User: The target is an F5/8 type C domain-containing protein from a Planctomycetaceae bacterium.

Target sequence: MAGELTPLVLLPRYSTFVGTSTGGAGKEYVTIAMDVTEFERAILNCWRGKLLGTSPTFGLTFQESSDQQTWSTCAGTNVSAYDPGEETEGQASATISKQWFRVKVVLGGTAPAATCWAVGFLERRLS

Starting antibody Fv, numbered sequentially along each chain: VH: QVQLVQSGAEVKKPGASVKVSCKASGYTFTNSLIHWVRQAPGQGLEYMGWINLDDGDTNYAQKFQGRVTMTRDTSISTVYMEVRRLRSDDTAVYYCATQYHNDDVWGQGTLVTVSS VL: DIVMTQSPSSLSASVGDRVTITCRASQNIYSFLHWYQHEPGKAPKLLIYAASRLQGGVTSRFSGSGSGTDFTLTISTLQPEDFATYYCLQYYGKLFTFGGGTKVDIK

Computed backbone of the complex, before any changes:
Amino acid sequence: MAGELTPLVLLPRYSTFVGTSTGGAGKEYVTIAMDVTEFERAILNCWRGKLLGTSPTFGLTFQESSDQQTWSTCAGTNVSAYDPGEETEGQASATISKQWFRVKVVLGGTAPAATCWAVGFLERRLS
Amino acid sequence: QVQLVQSGAEVKKPGASVKVSCKASGYTFTNSLIHWVRQAPGQGLEYMGWINLDDGDTNYAQKFQGRVTMTRDTSISTVYMEVRRLRSDDTAVYYCATQYHNDDVWGQGTLVTVSS
Amino acid sequence: DIVMTQSPSSLSASVGDRVTITCRASQNIYSFLHWYQHEPGKAPKLLIYAASRLQGGVTSRFSGSGSGTDFTLTISTLQPEDFATYYCLQYYGKLFTFGGGTKVDIK
């Protein structure tokens, strides 16, 4: 049985990210870290508009850390695929096992731009 | 372009161990998990577990707990999956897989045959 | 942990038929479900992600529906290249689980 759910806005509606660089690993943006000690999972509804730019790519990665210095990708988040050619909406799940939690947005391609949001719930630990 | 390239087919005897490698290319070897999946002849796909490339943490399906070890060598962008104390029912094609940006990426598969 | 019950285990169909495959989860998995197509000798191919979203490069003959515990994959007009085995995968849990698979054979 899932724990108590607490509302969460990670990326508010119409969060817009742009890149000015070309190629490579892409432009990365991270949110401020959130203390999630009391929670074991984030359950998120995520939306992304059509990607702009030349050969654009988009990644939305949920990360956790014990010390806000070394960050690891949460389990469950890397199975979600976003179709870059169309706007898309879907659920994402991130397993939380550390105190600090953030989202990372990665844009690739030439002059990429994307509008997105990620909202949902934190699921409280039962014990 | 992200690719996962696995080591070649192996033939082993019961009781032995096998270590399958999965090498990533076109990929920053971070910010993801590598999953392992197998399929025995005439059977469905079976999930084995994952390794976190950021910190090396692992999680194994209960059936494989105690017999499977996953490790990584970040210097050569490679993960390893080892199955110990092989039995004939471990004969299968083993796959590594990951998600990278918008892509669902799978290795080509490694046939491991366990026979007397 | 999370059991995925897929049905039918096999079916026979002709080119042009509408095919429906179902998966049932042992608990609420919201929409954290993928559908894969698998042909012997090849890696599994993602068709549908997040229960209902068509993966890029996949023909629109494939569609997915459902949420919670009951999920359906539909092939609207079966083509010769669609004879394969199909699997659902839940990714809500910390560890993922495949359904038992559905083999679609030529009638």

Reply: All structures and binding effects here are predictions, and none of these binders has been made or measured.

User: What does L:Y30V+L:S31T do in the light chain?

Reply: Predicted binding is about the same, so the starting design remains the parent. Neither version of CDR-L1 yields a reliable placement on the target, leaving no contacts to compare.

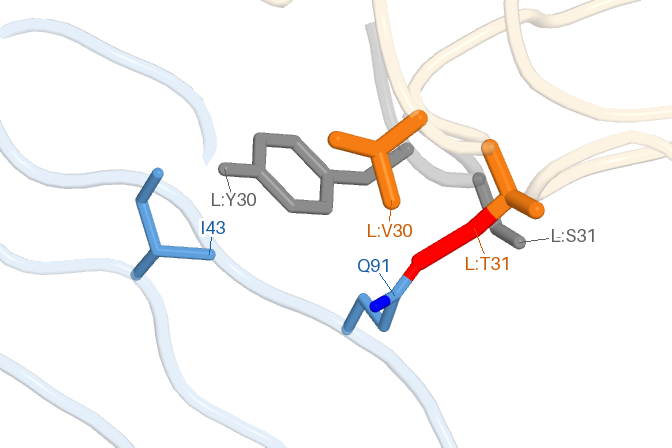
L:Y30V+L:S31T, with old side chains gray, new ones orange, and target Ile43 and Gln91 blue. Each close-up shows one of several predicted models, with close polar atoms joined by dashes; the text goes by what most predictions agree on, which may be fewer bonds.

User: And L:Y92Q, in CDR-L3?

Reply: This variant is predicted to bind worse. A polar amide replaces the aromatic ring, but the docking is too uncertain to say why that hurts.

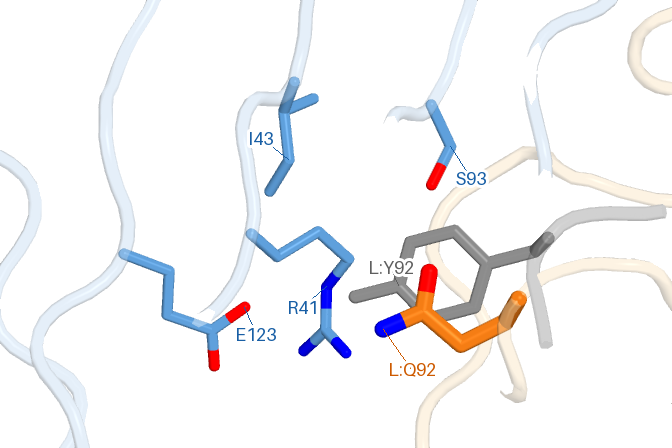
L:Y92Q with target Arg41, Ile43, Ser93 and Glu123.

User: What about H:D54N, in the heavy chain?

Reply: Predicted binding is weaker. CDR-H2 loses a negative charge, with no dependable structure to explain the effect.

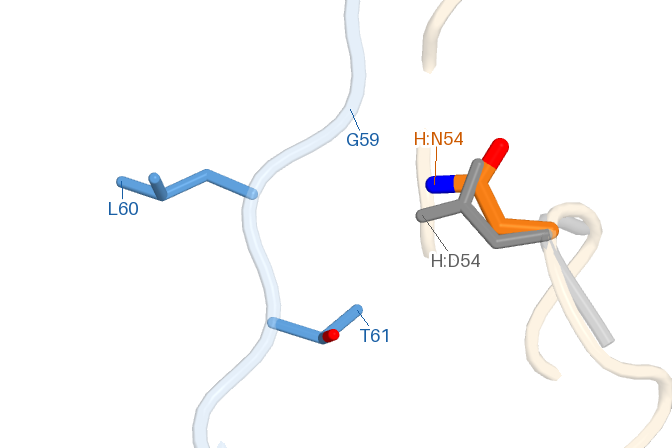
H:D54N, the parent overlaid on the new pose, with target Gly59, Leu60 and Thr61.

User: How does H:L33V fare?

Reply: It is a predicted loss. Valine shortens this CDR-H1 side chain, but its contacts cannot be assigned.

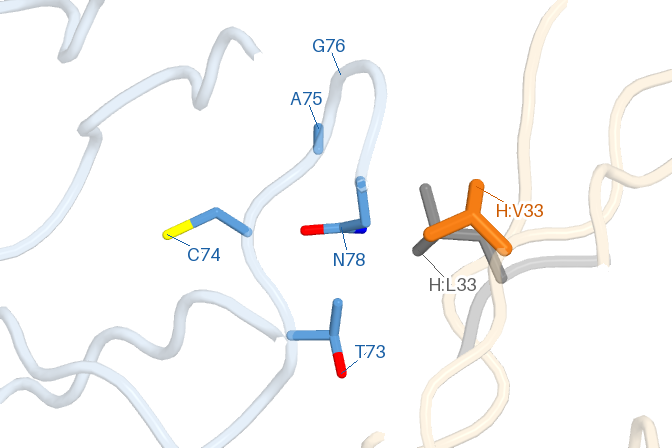
H:L33V with target Thr73, Cys74 and Ala75.

User: And L:Y92L?

Reply: Predicted binding is far stronger, and this variant becomes the parent. The antibody now takes a defined position, with L:Leu92 against target Arg41. Since glutamine is harmful here, a compact nonpolar side chain may be what suits the site, perhaps by meeting arginine's hydrocarbon stem.

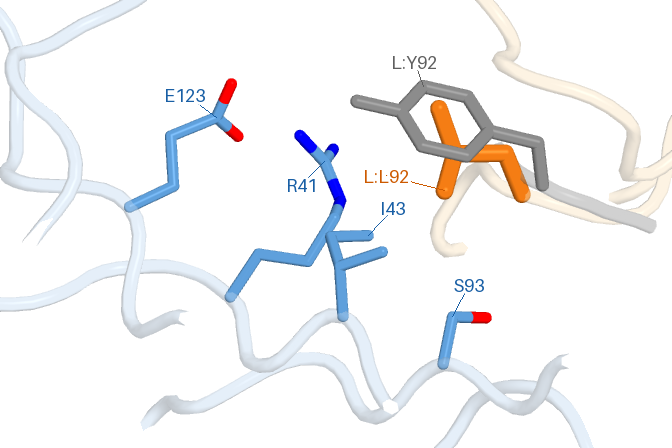
L:Y92L with target Arg41, Ile43, Ser93 and Glu123.

User: What happens with L:Y30P?

Reply: It is predicted to bind far worse. L:Tyr30 rests on target Ile43 in the parent, whereas the variant has no reliable placement. Proline removes that aromatic surface and may also distort the loop.

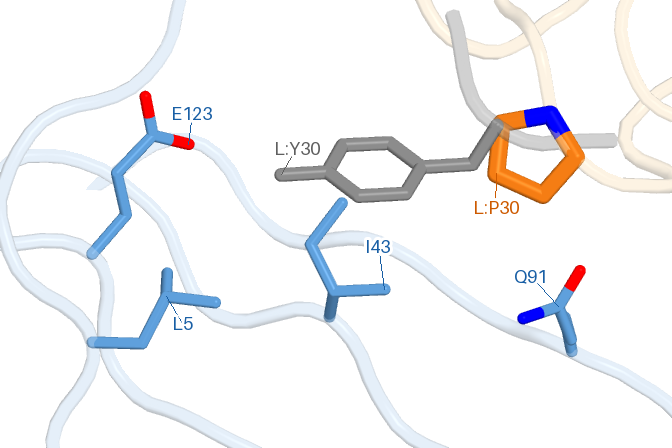
L:Y30P with target Leu5, Ile43, Gln91 and Glu123.

User: And H:H101D+L:Y30D?

Reply: The pair brings a large predicted loss. The parent has a backbone hydrogen bond from H:His101 in CDR-H3 to target Ser80, and L:Tyr30 against target Ile43; with the aspartates, the docking becomes uncertain. Charge beside isoleucine may be unfavorable, but neither replacement can be blamed alone.

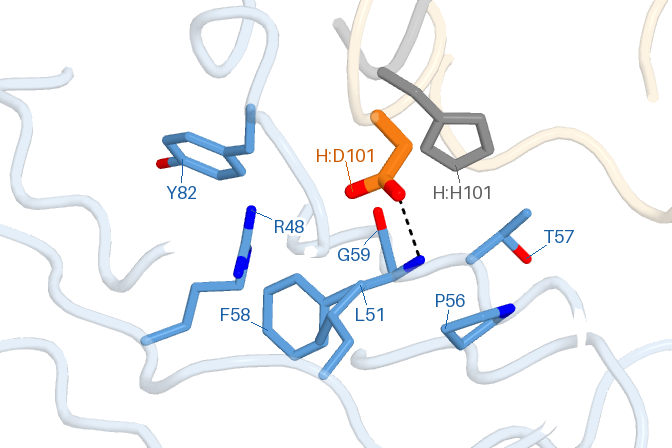
H:H101D with target Arg48, Leu51, Phe58 and Tyr82.

User: What about H:L33V+L:G93N?

Reply: This variant is less likely to bind, by the model. H:Leu33 lies against target Ala75, while valine only grazes target Thr73. L:Asn93 trades glycine's faint contact with target Thr95 for a hydrogen bond to Arg41. The antibody also shifts, breaking the hydrogen bond from H:Asn31 to target Lys104, and the losses apparently outweigh the new bond.

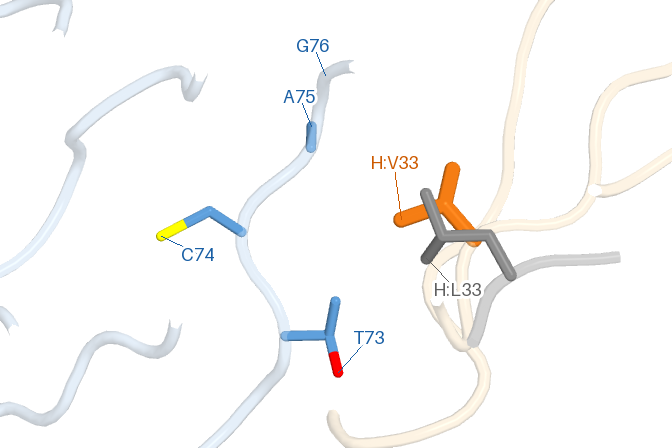
H:L33V with target Thr73, Cys74, Ala75 and Gly76.

User: How does H:D55E+H:H101L fare?

Reply: It is a large predicted gain, and both replacements enter the parent. H:Asp55 hydrogen-bonds to target Ser72 and forms a salt bridge with Lys98; the longer glutamate pairs with target Lys104 instead. H:Leu101 gives up the backbone bond to target Ser80 and nestles among Cys46, Val79, Thr88, Glu89 and Gly90, plausibly burying nonpolar surface.

As the antibody moves, H:Val2, H:Asn31 and H:Trp50 meet target Tyr82, Thr61 and Thr73 respectively, while some CDR-H1 and CDR-H2 contacts disappear. The credit cannot be divided between the replacements.

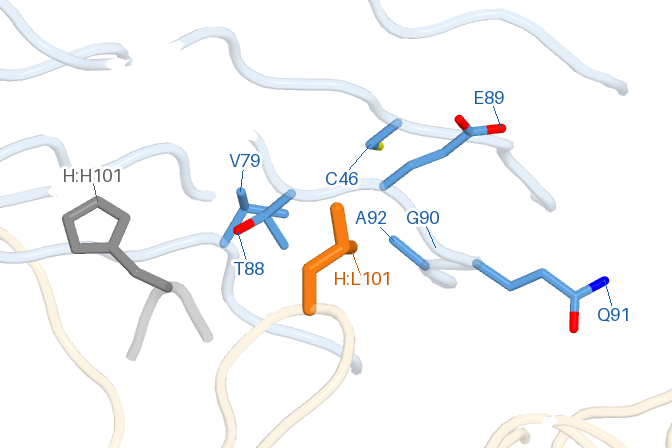
H:H101L, the parent overlaid on the new pose, with target Cys46, Val79, Thr88, Glu89 and Gly90.

User: And L:F32L?

Reply: It is predicted to bind better and is carried forward. Leucine touches the same target strand residues as phenylalanine: Ile43, Gln91, Ala92 and Ser93. Its smaller size may let the antibody settle differently. H:Leu33 gains packing against target Thr73 and Ala75, and H:Asn52 switches its hydrogen bond from that threonine's side chain to its backbone, although H:Asn31 and H:Trp50 lose their recent contacts.

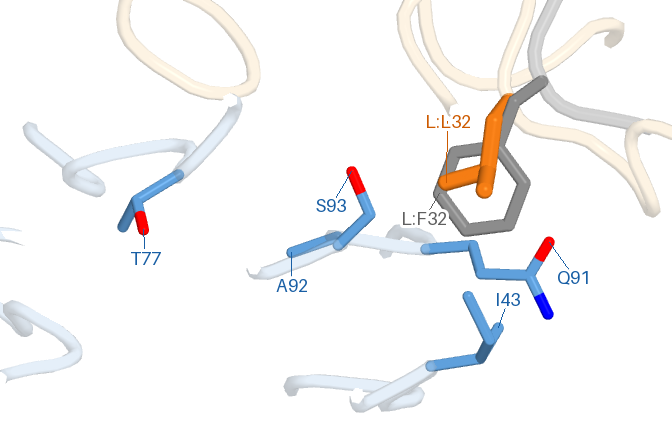
L:F32L with target Ile43, Gln91, Ala92 and Ser93.

User: What does L:L92D do?

Reply: Predicted binding is far weaker. Aspartate might seem a natural partner for target Arg41, yet it forms no salt bridge and keeps little of leucine's contact. Neighboring L:Tyr91 finds other partners and loses its hydrogen bonds to target Gln91 and Ser93, while L:Leu32 leaves target Ile43. Nonpolar packing seems more useful here than opposite charge.

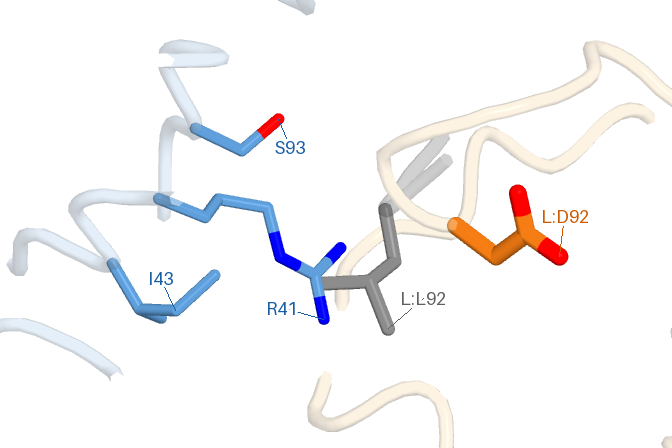
L:L92D with target Arg41, Ile43 and Ser93.

User: What about H:D54E?

Reply: The replacement is predicted to be harmful. H:Asp54 sits against target Ser72 and hydrogen-bonds to the backbone and side chain of Thr73. Glutamate holds no lasting contact despite having the same charge, suggesting that it is too long for this loop.

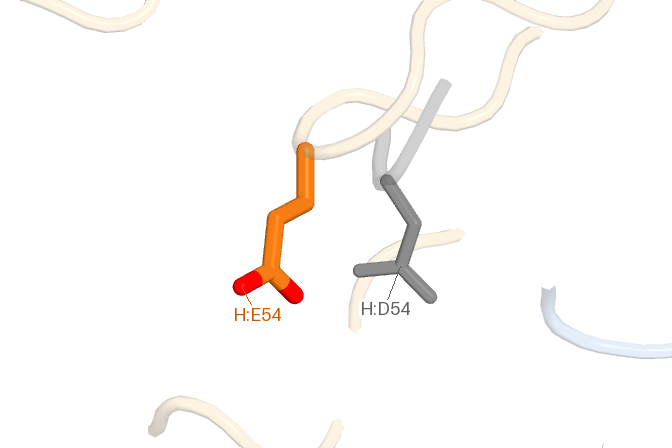
H:D54E, the parent overlaid on the new pose, with no target residue near enough to draw.

User: And H:Y100T?

Reply: It is predicted to be harmless, without displacing the parent. Threonine leans on target Ser80 as tyrosine does, so this CDR-H3 ring appears dispensable.

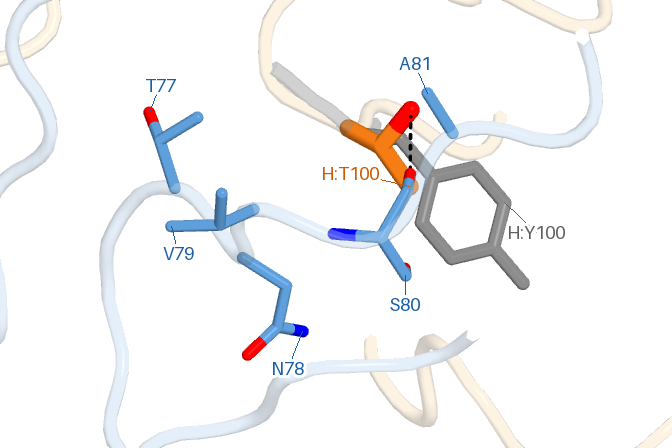
H:Y100T with target Val79, Ser80 and Ala81.

User: How does H:N31D fare?

Reply: Predicted binding hardly changes, and the parent stays. Asparagine only brushes the target, while aspartate makes a backbone hydrogen bond to target Asn78 and a salt bridge with Lys104. The cost of drawing charges out of water may offset those bonds.

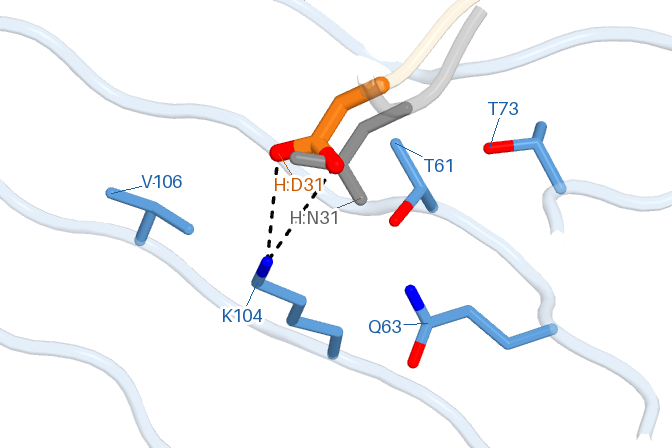
H:N31D with target Thr61, Gln63, Thr73 and Lys104.

User: What happens with L:R53K, in CDR-L2?

Reply: The variant is about as likely to bind, by the model, and is not kept. Arginine lies against target Glu89 and hydrogen-bonds to its backbone. Lysine scarcely reaches it, so that contact probably contributes little.

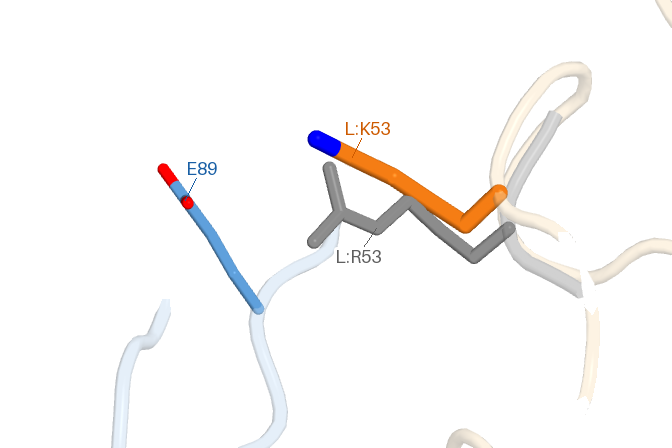
L:R53K with target Glu89.

User: And L:Y30I?

Reply: It is predicted to bind much worse. In this parent, L:Tyr30 covers target Ile43 and Phe121 and hydrogen-bonds to Glu123. Isoleucine retains only the Ile43 contact, and L:Ser31, L:Leu32 and L:Ala50 lose packing too. Hydrophobicity alone seems unable to replace tyrosine's reach and hydroxyl.

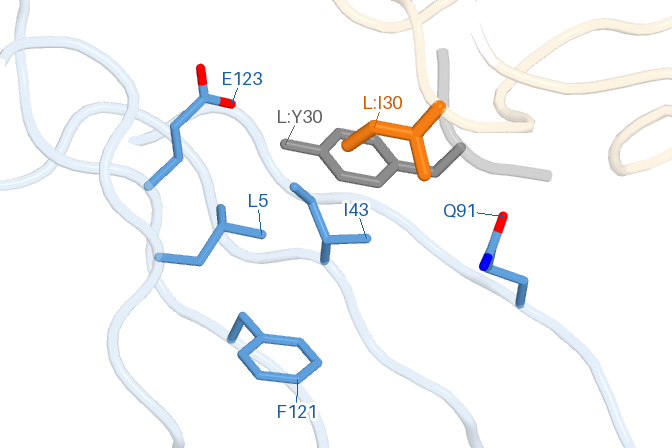
L:Y30I with target Ile43, Phe121 and Glu123.

User: What does H:D54N do in the current parent?

Reply: It causes a large predicted loss. Though similar in size, asparagine does not keep aspartate's hold on target Ser72 and Thr73. H:Leu33 also leaves target Ala75, and H:Glu55 loses its salt bridge, which in this parent is to target Lys98. Taken with the glutamate variant, this suggests that both charge and length matter.

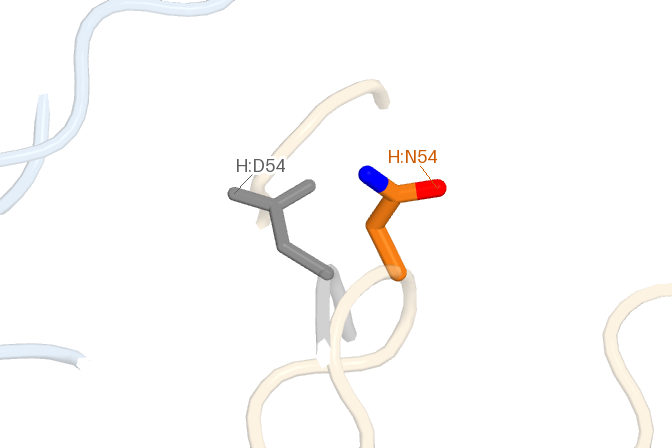
H:D54N, the parent overlaid on the new pose, with no target residue near enough to draw.

User: Which design comes out best overall?

Reply: The one carrying H:D55E+H:H101L+L:F32L+L:Y92L, which has a confidently modelled interface and is predicted to bind far better than the start.

Its sequence: VH: QVQLVQSGAEVKKPGASVKVSCKASGYTFTNSLIHWVRQAPGQGLEYMGWINLDEGDTNYAQKFQGRVTMTRDTSISTVYMEVRRLRSDDTAVYYCATQYLNDDVWGQGTLVTVSS VL: DIVMTQSPSSLSASVGDRVTITCRASQNIYSLLHWYQHEPGKAPKLLIYAASRLQGGVTSRFSGSGSGTDFTLTISTLQPEDFATYYCLQYLGKLFTFGGGTKVDIK

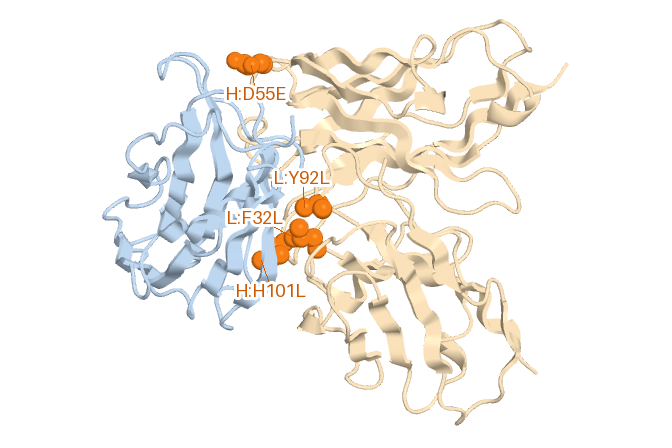
The final complex, target pale blue and binder pale orange, with side chains that differ from the start as orange spheres.

User: What does this target want from a binder?

Reply: Along the target's strands, the predictions favor leucines over the original aromatics in two places: L:Leu92 against target Arg41, and L:Leu32 over target Ile43 and Gln91 to Ser93. Beside them, they favor keeping L:Tyr30, whose ring and hydroxyl span target Ile43, Phe121 and Glu123.

At the target's Ser72 and Thr73 loop, they favor the short, charged H:Asp54, with H:Leu33 packed nearby. H:Glu55 and H:Leu101 are favored as a pair, ending up at target Lys98 and Gly90 respectively. H:Asn31, H:Tyr100 and L:Arg53 each tolerate the replacement tried, with no predicted gain.

The predictions argue against glutamine or aspartate in place of L:Leu92, lengthening or neutralizing H:Asp54, shortening H:Leu33, and removing the ring of L:Tyr30 once the interface has formed.